# Mutations in a minibinder against a Glutamicibacter acetyltransferase

The binder covers a surface formed by a strand, a glycine-rich loop, a helix and the C-terminal tail of its target, a GNAT family N-acetyltransferase from Glutamicibacter. All structures and binding outcomes here are computed predictions, which experiments might not bear out.

Target sequence: MSEIKPVFLPERQRFALDDEGKIIGAAHFRDFDGAAGTERIFFHTTVDEEYGGQGLAGIMVKFALENTIASGAKIVPVCPYVKSYVAKHTEYDQHLVQPTKAHLEILPRG

Starting binder, 76 residues: SKEERERKELYLRWAWESVRILIQDGYSIEMIEKLIAEYVQMFESEDELIDYLSKYGNEKIKQLFIDVFREVKAAQ

Backbone model:
Amino acid sequence: MSEIKPVFLPERQRFALDDEGKIIGAAHFRDFDGAAGTERIFFHTTVDEEYGGQGLAGIMVKFALENTIASGAKIVPVCPYVKSYVAKHTEYDQHLVQPTKAHLEILPRG
Amino acid sequence: SKEERERKELYLRWAWESVRILIQDGYSIEMIEKLIAEYVQMFESEDELIDYLSKYGNEKIKQLFIDVFREVKAAQ
């Protein structure tokens, strides 16, 4: 039986979904040095298409946001998935920072 | 500019992938449309948006982006 688990891959700047050694999804981030500490920008969320419809992105994002809060960082929701997640889960409201041009400028290009 | 085009392509790709996941997971169309509205504002015209969407194959999702763009522009 396959057990899919969220994992933290800080060296690759992402949280991921691990299906017995196979990475089948990711929540990509970049850390921004804000005036009041680290602000973690979640800008891209993926789940392999054959794994879709199982709520796996939500499991991964929950893990990612809780890990981020535990590290003392704030959450900057850029990708539409994370935006929708925090809109539905208002327990994260005090940890949110609105995206700015400065945040967007450090994200990967082309 | 080339840099501006590459940035819009990246942002659209990020929005596209999130929308695909949200649809697969059964999220309401109203929430998905609100999220799309934030991304399509970077396009100056419907023709520009259609050009960027030309590399994508899911016609249902393409039309959703176009429909939201039209709604956003009609409200201005």

Binder helix 1 runs from the target's tail (L107 to G110), along the strand (F43 to V47), to the loop around G53. Binder helix 2 and the connecting loop cover the target helix that begins at P80. Each mutant is compared with the baseline, the best design so far, which is initially the starting binder.

## 1. Y11W and I21Y

For the Y11W/I21Y mutant, predicted binding strength shrinks sharply, and the baseline stays. Binder Y11 only grazes target L104, whereas I21, also on helix 1, nestles among target T45, T46, V47 and Y81. The mutant has no reliable bound arrangement. Tyrosine may be too bulky at position 21, but the two mutations are not separated.

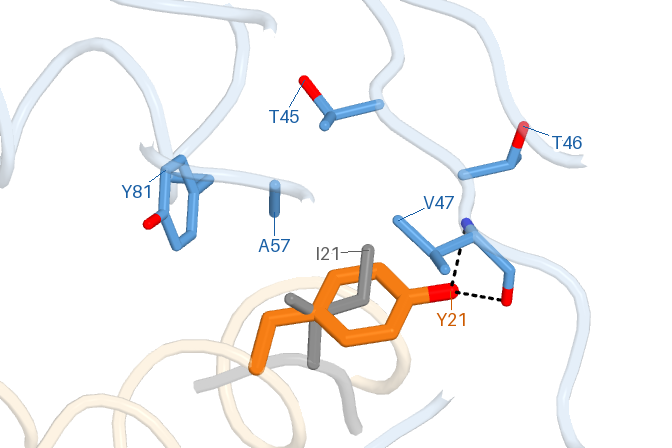
Binder I21Y is shown with target T45, T46, V47 and Y81, the old side chain in gray, the new in orange and the target residues in blue. Throughout, dashed lines are the polar contacts of just the one model drawn; some don't hold up in repeat predictions, and the text doesn't count them.

## 2. D25L

Predicted affinity after D25L stands far below that of the baseline, and the mutation is dropped. Binder D25, at the end of helix 1, hydrogen-bonds to the backbone of target G53. Glycine-rich loops often expose backbone amides that suit a carboxylate. A leucine side chain cannot accept such a bond, which may be why the mutant cannot be placed with confidence.

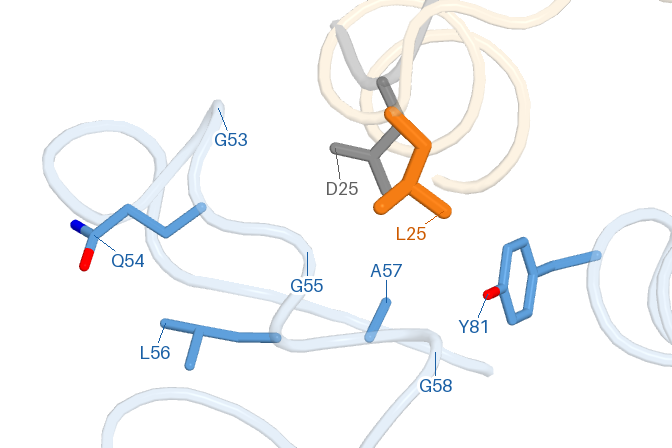
Binder D25L is shown with target G53 to G58 and Y81.

## 3. L10Q and Y27F

The prediction for L10Q with Y27F is that binding hardly changes, so neither is kept. On binder helix 1, L10 rests against target R109 and G110, while glutamine only skims this tail. In the binder loop, F27 gives up tyrosine's hydrogen bond to target Y81 and its contact with K88, lying against Y81 and S84 instead. The lost contacts seem minor or replaceable.

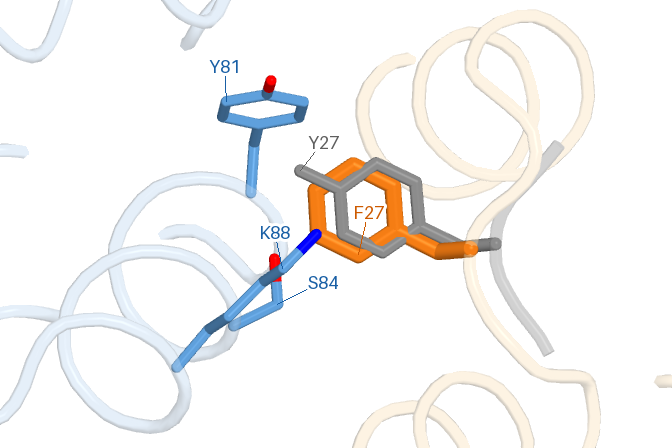
Binder Y27F is shown with target Y81, S84 and K88.

## 4. I21Y and D25I

I21Y with D25I appears to impair modelled binding severely, and both are discarded. The pair replaces the binder isoleucine fitted between the target strand and Y81, and the aspartate bonded to target G53. No trustworthy complex emerges. Crowding and a lost hydrogen bond are both plausible causes.

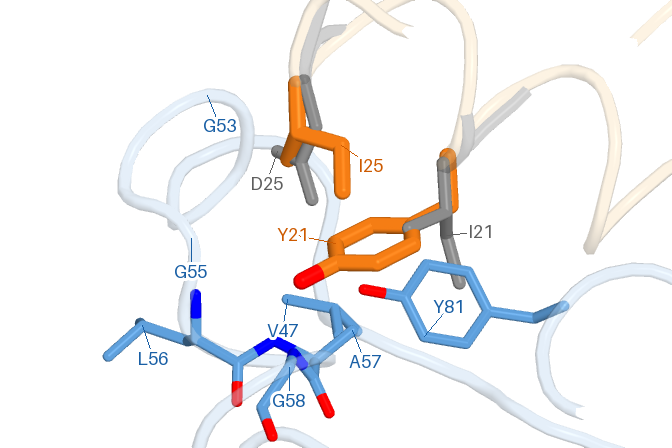
Binder I21Y and D25I are overlaid on the baseline pose, with target V47, G53, G55, A57 and Y81.

## 5. Y27F

The predicted interaction of the Y27F mutant roughly keeps the strength of the baseline, which stays in place. Binder F27 lies against target Y81 and K88 without the former hydrogen bond to Y81, and binder L10 loses touch with target G110. Tested alone, the hydroxyl seems dispensable as long as the ring remains.

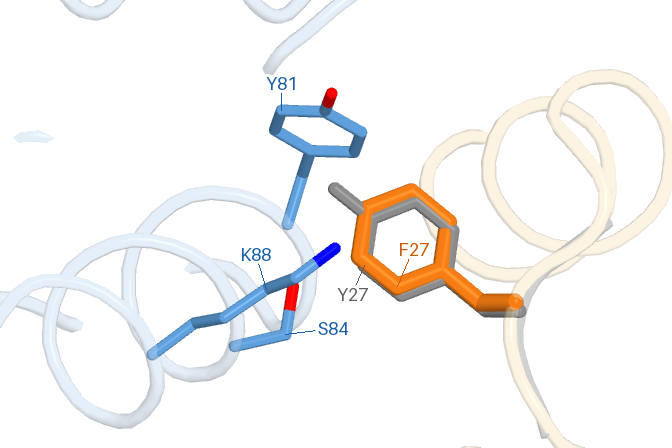
Binder Y27F is shown beside target Y81, S84 and K88.

## 6. Y11R and W14F

With Y11R and W14F, computed binding is weakened relative to the baseline, and neither is retained. Binder position 11 brushes target L104 with either side chain. On the same helix, W14 spans target F43, H44 and L107, but phenylalanine reaches only the first two. The smaller ring may fail to bridge strand and tail, although Y11R could contribute. Binder R7 also ceases to sit near the like-charged target R109.

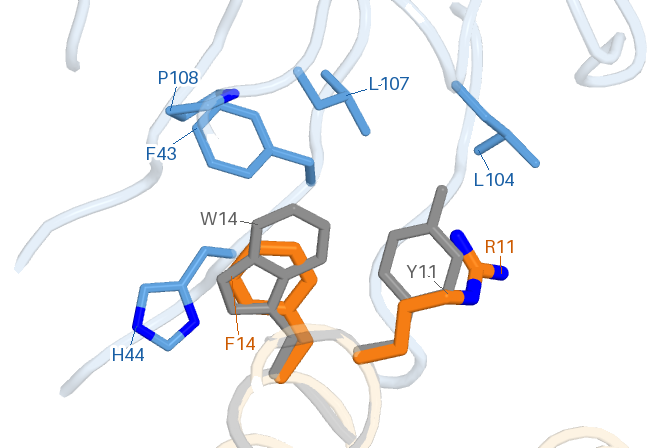
Binder W14F and Y11R are shown with target F43, H44, L104 and L107.

## 7. I21K and Y39M

For the I21K/Y39M mutant, expected binding strength shrinks greatly, leaving the baseline in place. Lysine brings a charge to the largely nonpolar site of binder I21. On helix 2, methionine replaces a tyrosine that hydrogen-bonds to the backbone of target V78 and leans on P80. Either change could be costly, and there is no dependable structure to distinguish them.

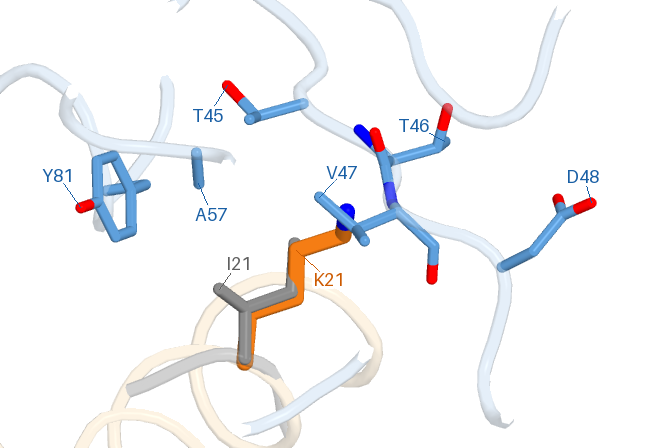
Binder I21K is overlaid on the baseline pose, with target T45 to D48, A57 and Y81.

## 8. R7K and E38Y

Modelled affinity after R7K and E38Y stands below that of the baseline, so the pair is dropped. Binder R7, early in helix 1, lies near target R109, while K7 makes no lasting contact. On helix 2, E38 forms a salt bridge with target K83, which tyrosine merely rests against. Binder L10 and Y27 also lose target G110 and K88, respectively. The missing charge pair is a likely cause, though it is not isolated.

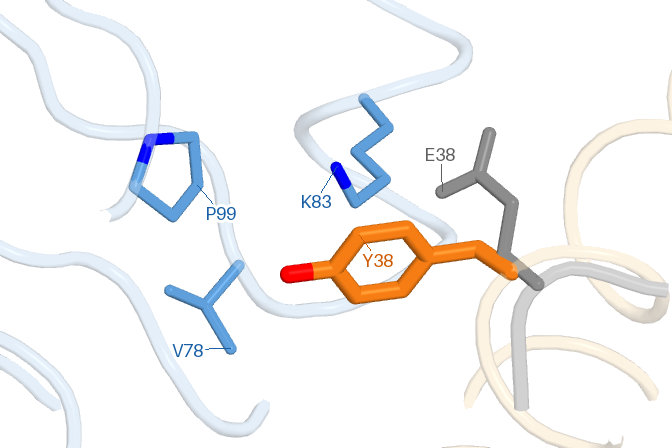
Binder E38Y is shown with target V78, K83 and P99.

## 9. S18R and Y27F

The prediction for S18R with Y27F is greatly reduced binding, and the baseline holds. Binder S18, on helix 1, sits against target P80 and Y81 and hydrogen-bonds to the Y81 backbone; the mutant finds no convincing placement. Since Y27F alone is about neutral, arginine is the probable cause, presumably because it cannot fit this narrow space.

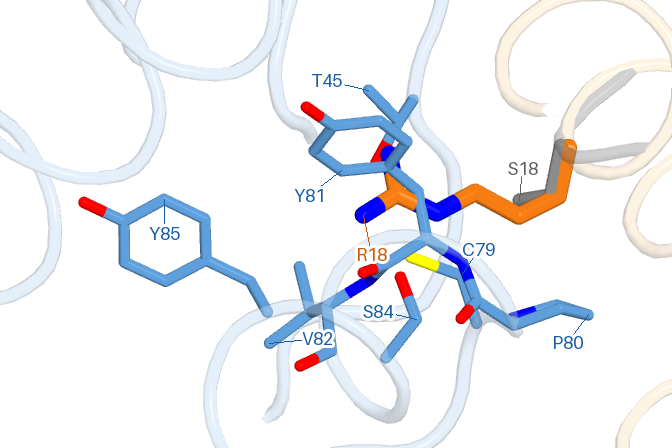
Binder S18R is overlaid on the baseline pose, with target T45, C79, P80 and Y81.

## 10. R7I and D25L

R7I with D25L appears to impair predicted binding heavily, and neither is kept. Isoleucine removes a positive binder charge near target R109, but leucine again removes the group that bonds to target G53. The bound arrangement is uncertain, as with D25L alone, so any relief of repulsion seems insufficient to compensate.

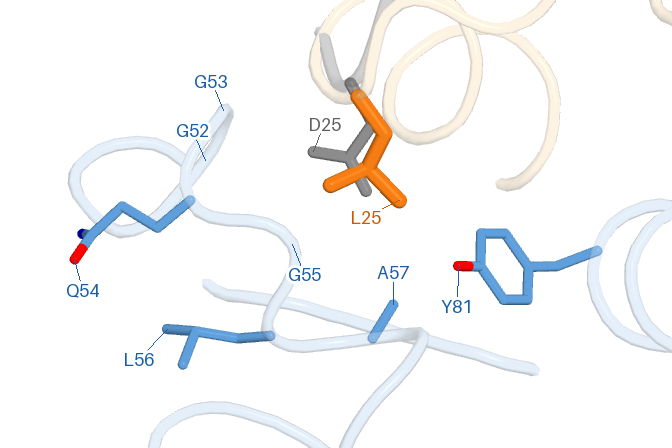
Binder D25L is overlaid on the baseline pose, with target G52 to A57 and Y81.

## 11. Q24S and L35V

The modelled interaction of the Q24S/L35V mutant keeps about the strength of the baseline, which is retained. On binder helix 1, Q24 touches target G52, whereas serine hydrogen-bonds to the G53 backbone, and binder D25 switches from G53 to target Y81. On helix 2, valine keeps leucine's contact with target P80 but loses K83 and S84, while binder L22 and Y27 pick up S84. These exchanges may offset one another.

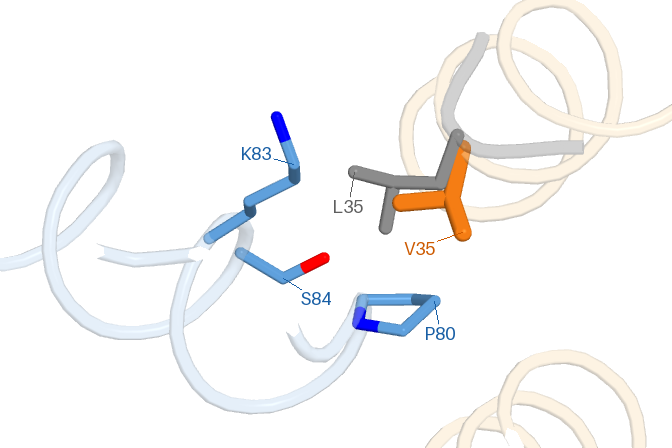
Binder L35V is shown with target P80, K83 and S84.

## 12. L10Y and S18T

With L10Y and S18T, predicted binding is much weakened relative to the baseline, and both are discarded. Binder L10 lies on target R109 and G110, and S18 against P80 and Y81; the mutant's contacts cannot be assigned reliably. Even threonine's extra methyl group may crowd position 18, but the larger residue at position 10 could also be responsible.

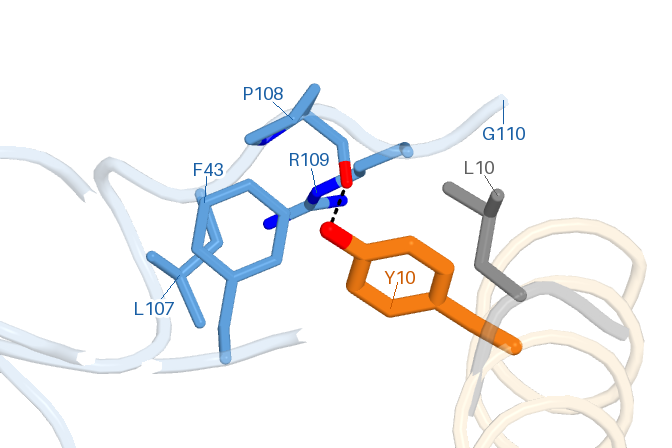
Binder L10Y is shown with target F43 and L107 to G110.

## 13. S18G and Y27F

For the S18G/Y27F mutant, predicted binding strength grows, and both mutations enter the baseline. Glycine gives up serine's hydrogen bond and only lightly meets target T45, P80 and Y81. Binder F27 lies against target Y81, S84 and K88, binder L22 gains P80 and S84, and binder D25 gains a hydrogen bond to Y81. Because Y27F alone changes little, the benefit probably depends on S18G. Removing the side chain may let helix 1 settle closer, consistent with the losses in the arginine and threonine mutants.

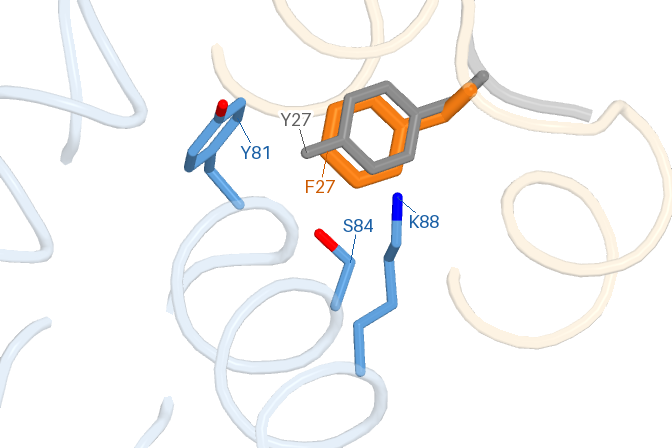
Binder Y27F is shown with target Y81, S84 and K88.

## 14. E17D and Q24G

Computed affinity after E17D and Q24G stands above that of the baseline, and both are carried forward. On binder helix 1, E17 simply rests on target H44, while the shorter aspartate also hydrogen-bonds to it and touches T46. Binder G24 loses glutamine's contact with target G52 and grazes G53, and binder D25 trades its bond to target Y81 for one to the G55 backbone. Better polar geometry at the strand, more room at the loop, or both may explain the gain.

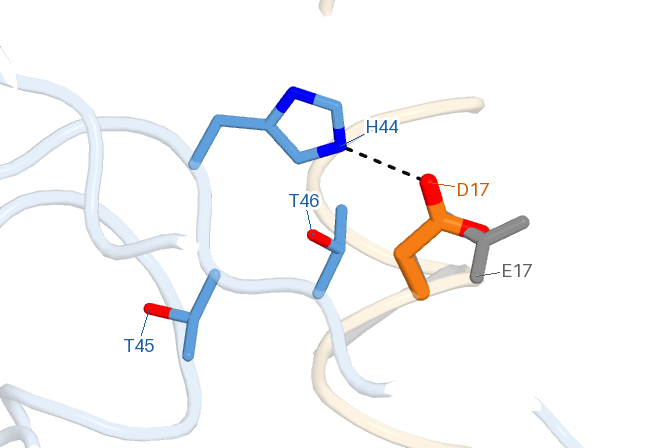
Binder E17D is shown with target H44, T45 and T46.

## 15. L35A

The prediction for L35A is greatly enhanced binding, and the mutant becomes the baseline. Alanine retains leucine's contacts with target P80 and K83. The additions lie elsewhere: binder M31 reaches target A87, binder I36 reaches target P80, and binder W14 reaches target P108. Leucine may have propped helix 2 away from the surface. Valine gives no such gain in mutant 11, perhaps because it is still too bulky, though that background differs.

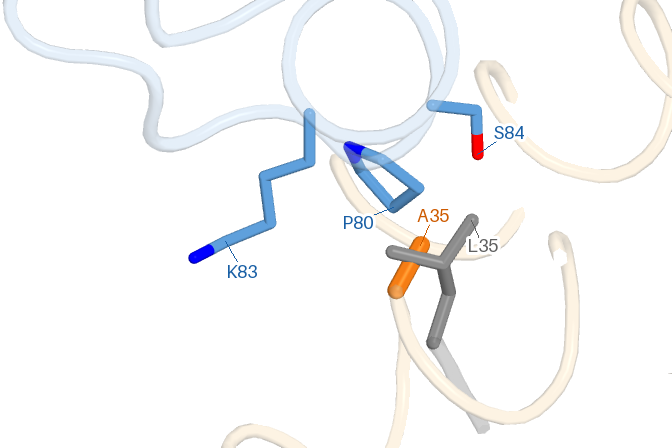
Binder L35A is shown with target P80, K83 and S84.

## 16. L10Q and I21N

L10Q with I21N appears to impair predicted binding, so the baseline is unchanged. Binder Q10 keeps target R109 and adds a hydrogen bond to the P108 backbone. Binder N21 bonds to the backbone of target T45 and touches V47, A57 and Y81, but loses T46. Binder W14, A35 and I36 lose target P108, K83 and P80, respectively. As L10Q is tolerated in mutant 3, the likelier explanation is that asparagine's hydrogen bond does not repay the loss of isoleucine's nonpolar fit.

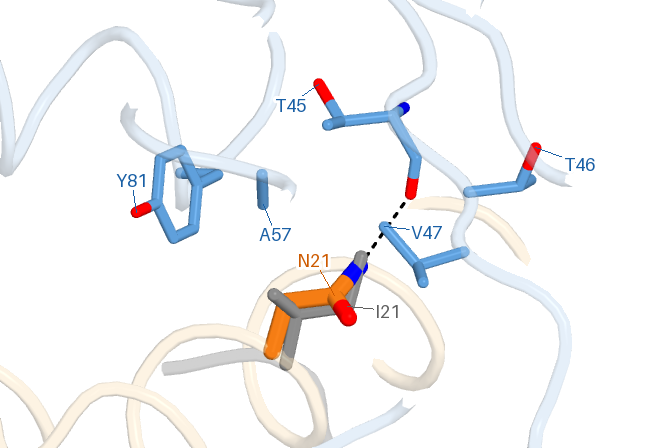
Binder I21N is shown with target T45, T46, V47, A57 and Y81.

## Final design

The best design is mutant 15, which carries E17D, S18G, Q24G, Y27F and L35A. It is predicted to bind far better than the starting binder, and its interface is modelled with confidence.

Final sequence: SKEERERKELYLRWAWDGVRILIGDGFSIEMIEKAIAEYVQMFESEDELIDYLSKYGNEKIKQLFIDVFREVKAAQ

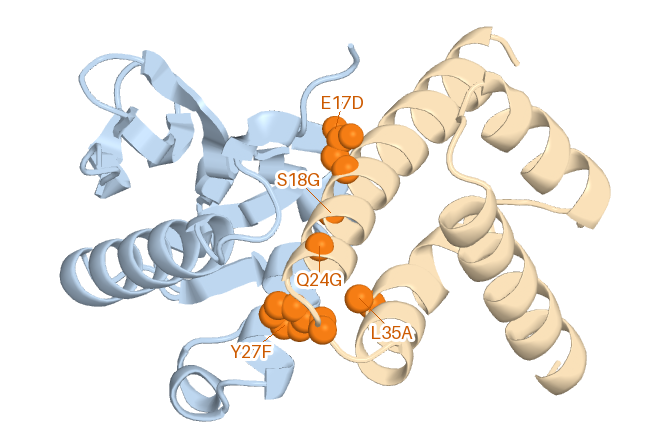
The final complex is shown with the target in pale blue, the binder in pale orange and the side chains that differ from the start as orange spheres.

## What the target wants from a binder

Along the target strand, the predictions favor a large aromatic residue at binder position 14, reaching from target F43 and H44 to the tail, and a medium-sized nonpolar residue such as isoleucine at 21. The favored design pairs binder D17 with target H44, D25 with the glycine-rich loop backbone, E38 with target K83, and Y39 with the target V78 backbone. Of these positions, only 25 is tested alone.

Around target P80 and Y81, the predictions favor very small binder residues, glycine at 18 and alanine at 35, which seem to let binder L22, M31 and I36 close onto the target helix. Glycine also suits position 24, at least alongside D17, and position 27 accepts tyrosine or phenylalanine.

The predictions argue against a nonpolar residue at 25 and added bulk at 18. Less directly, they disfavor aromatic, charged or polar residues at 21, a smaller ring at 14, and loss of the acid at 38.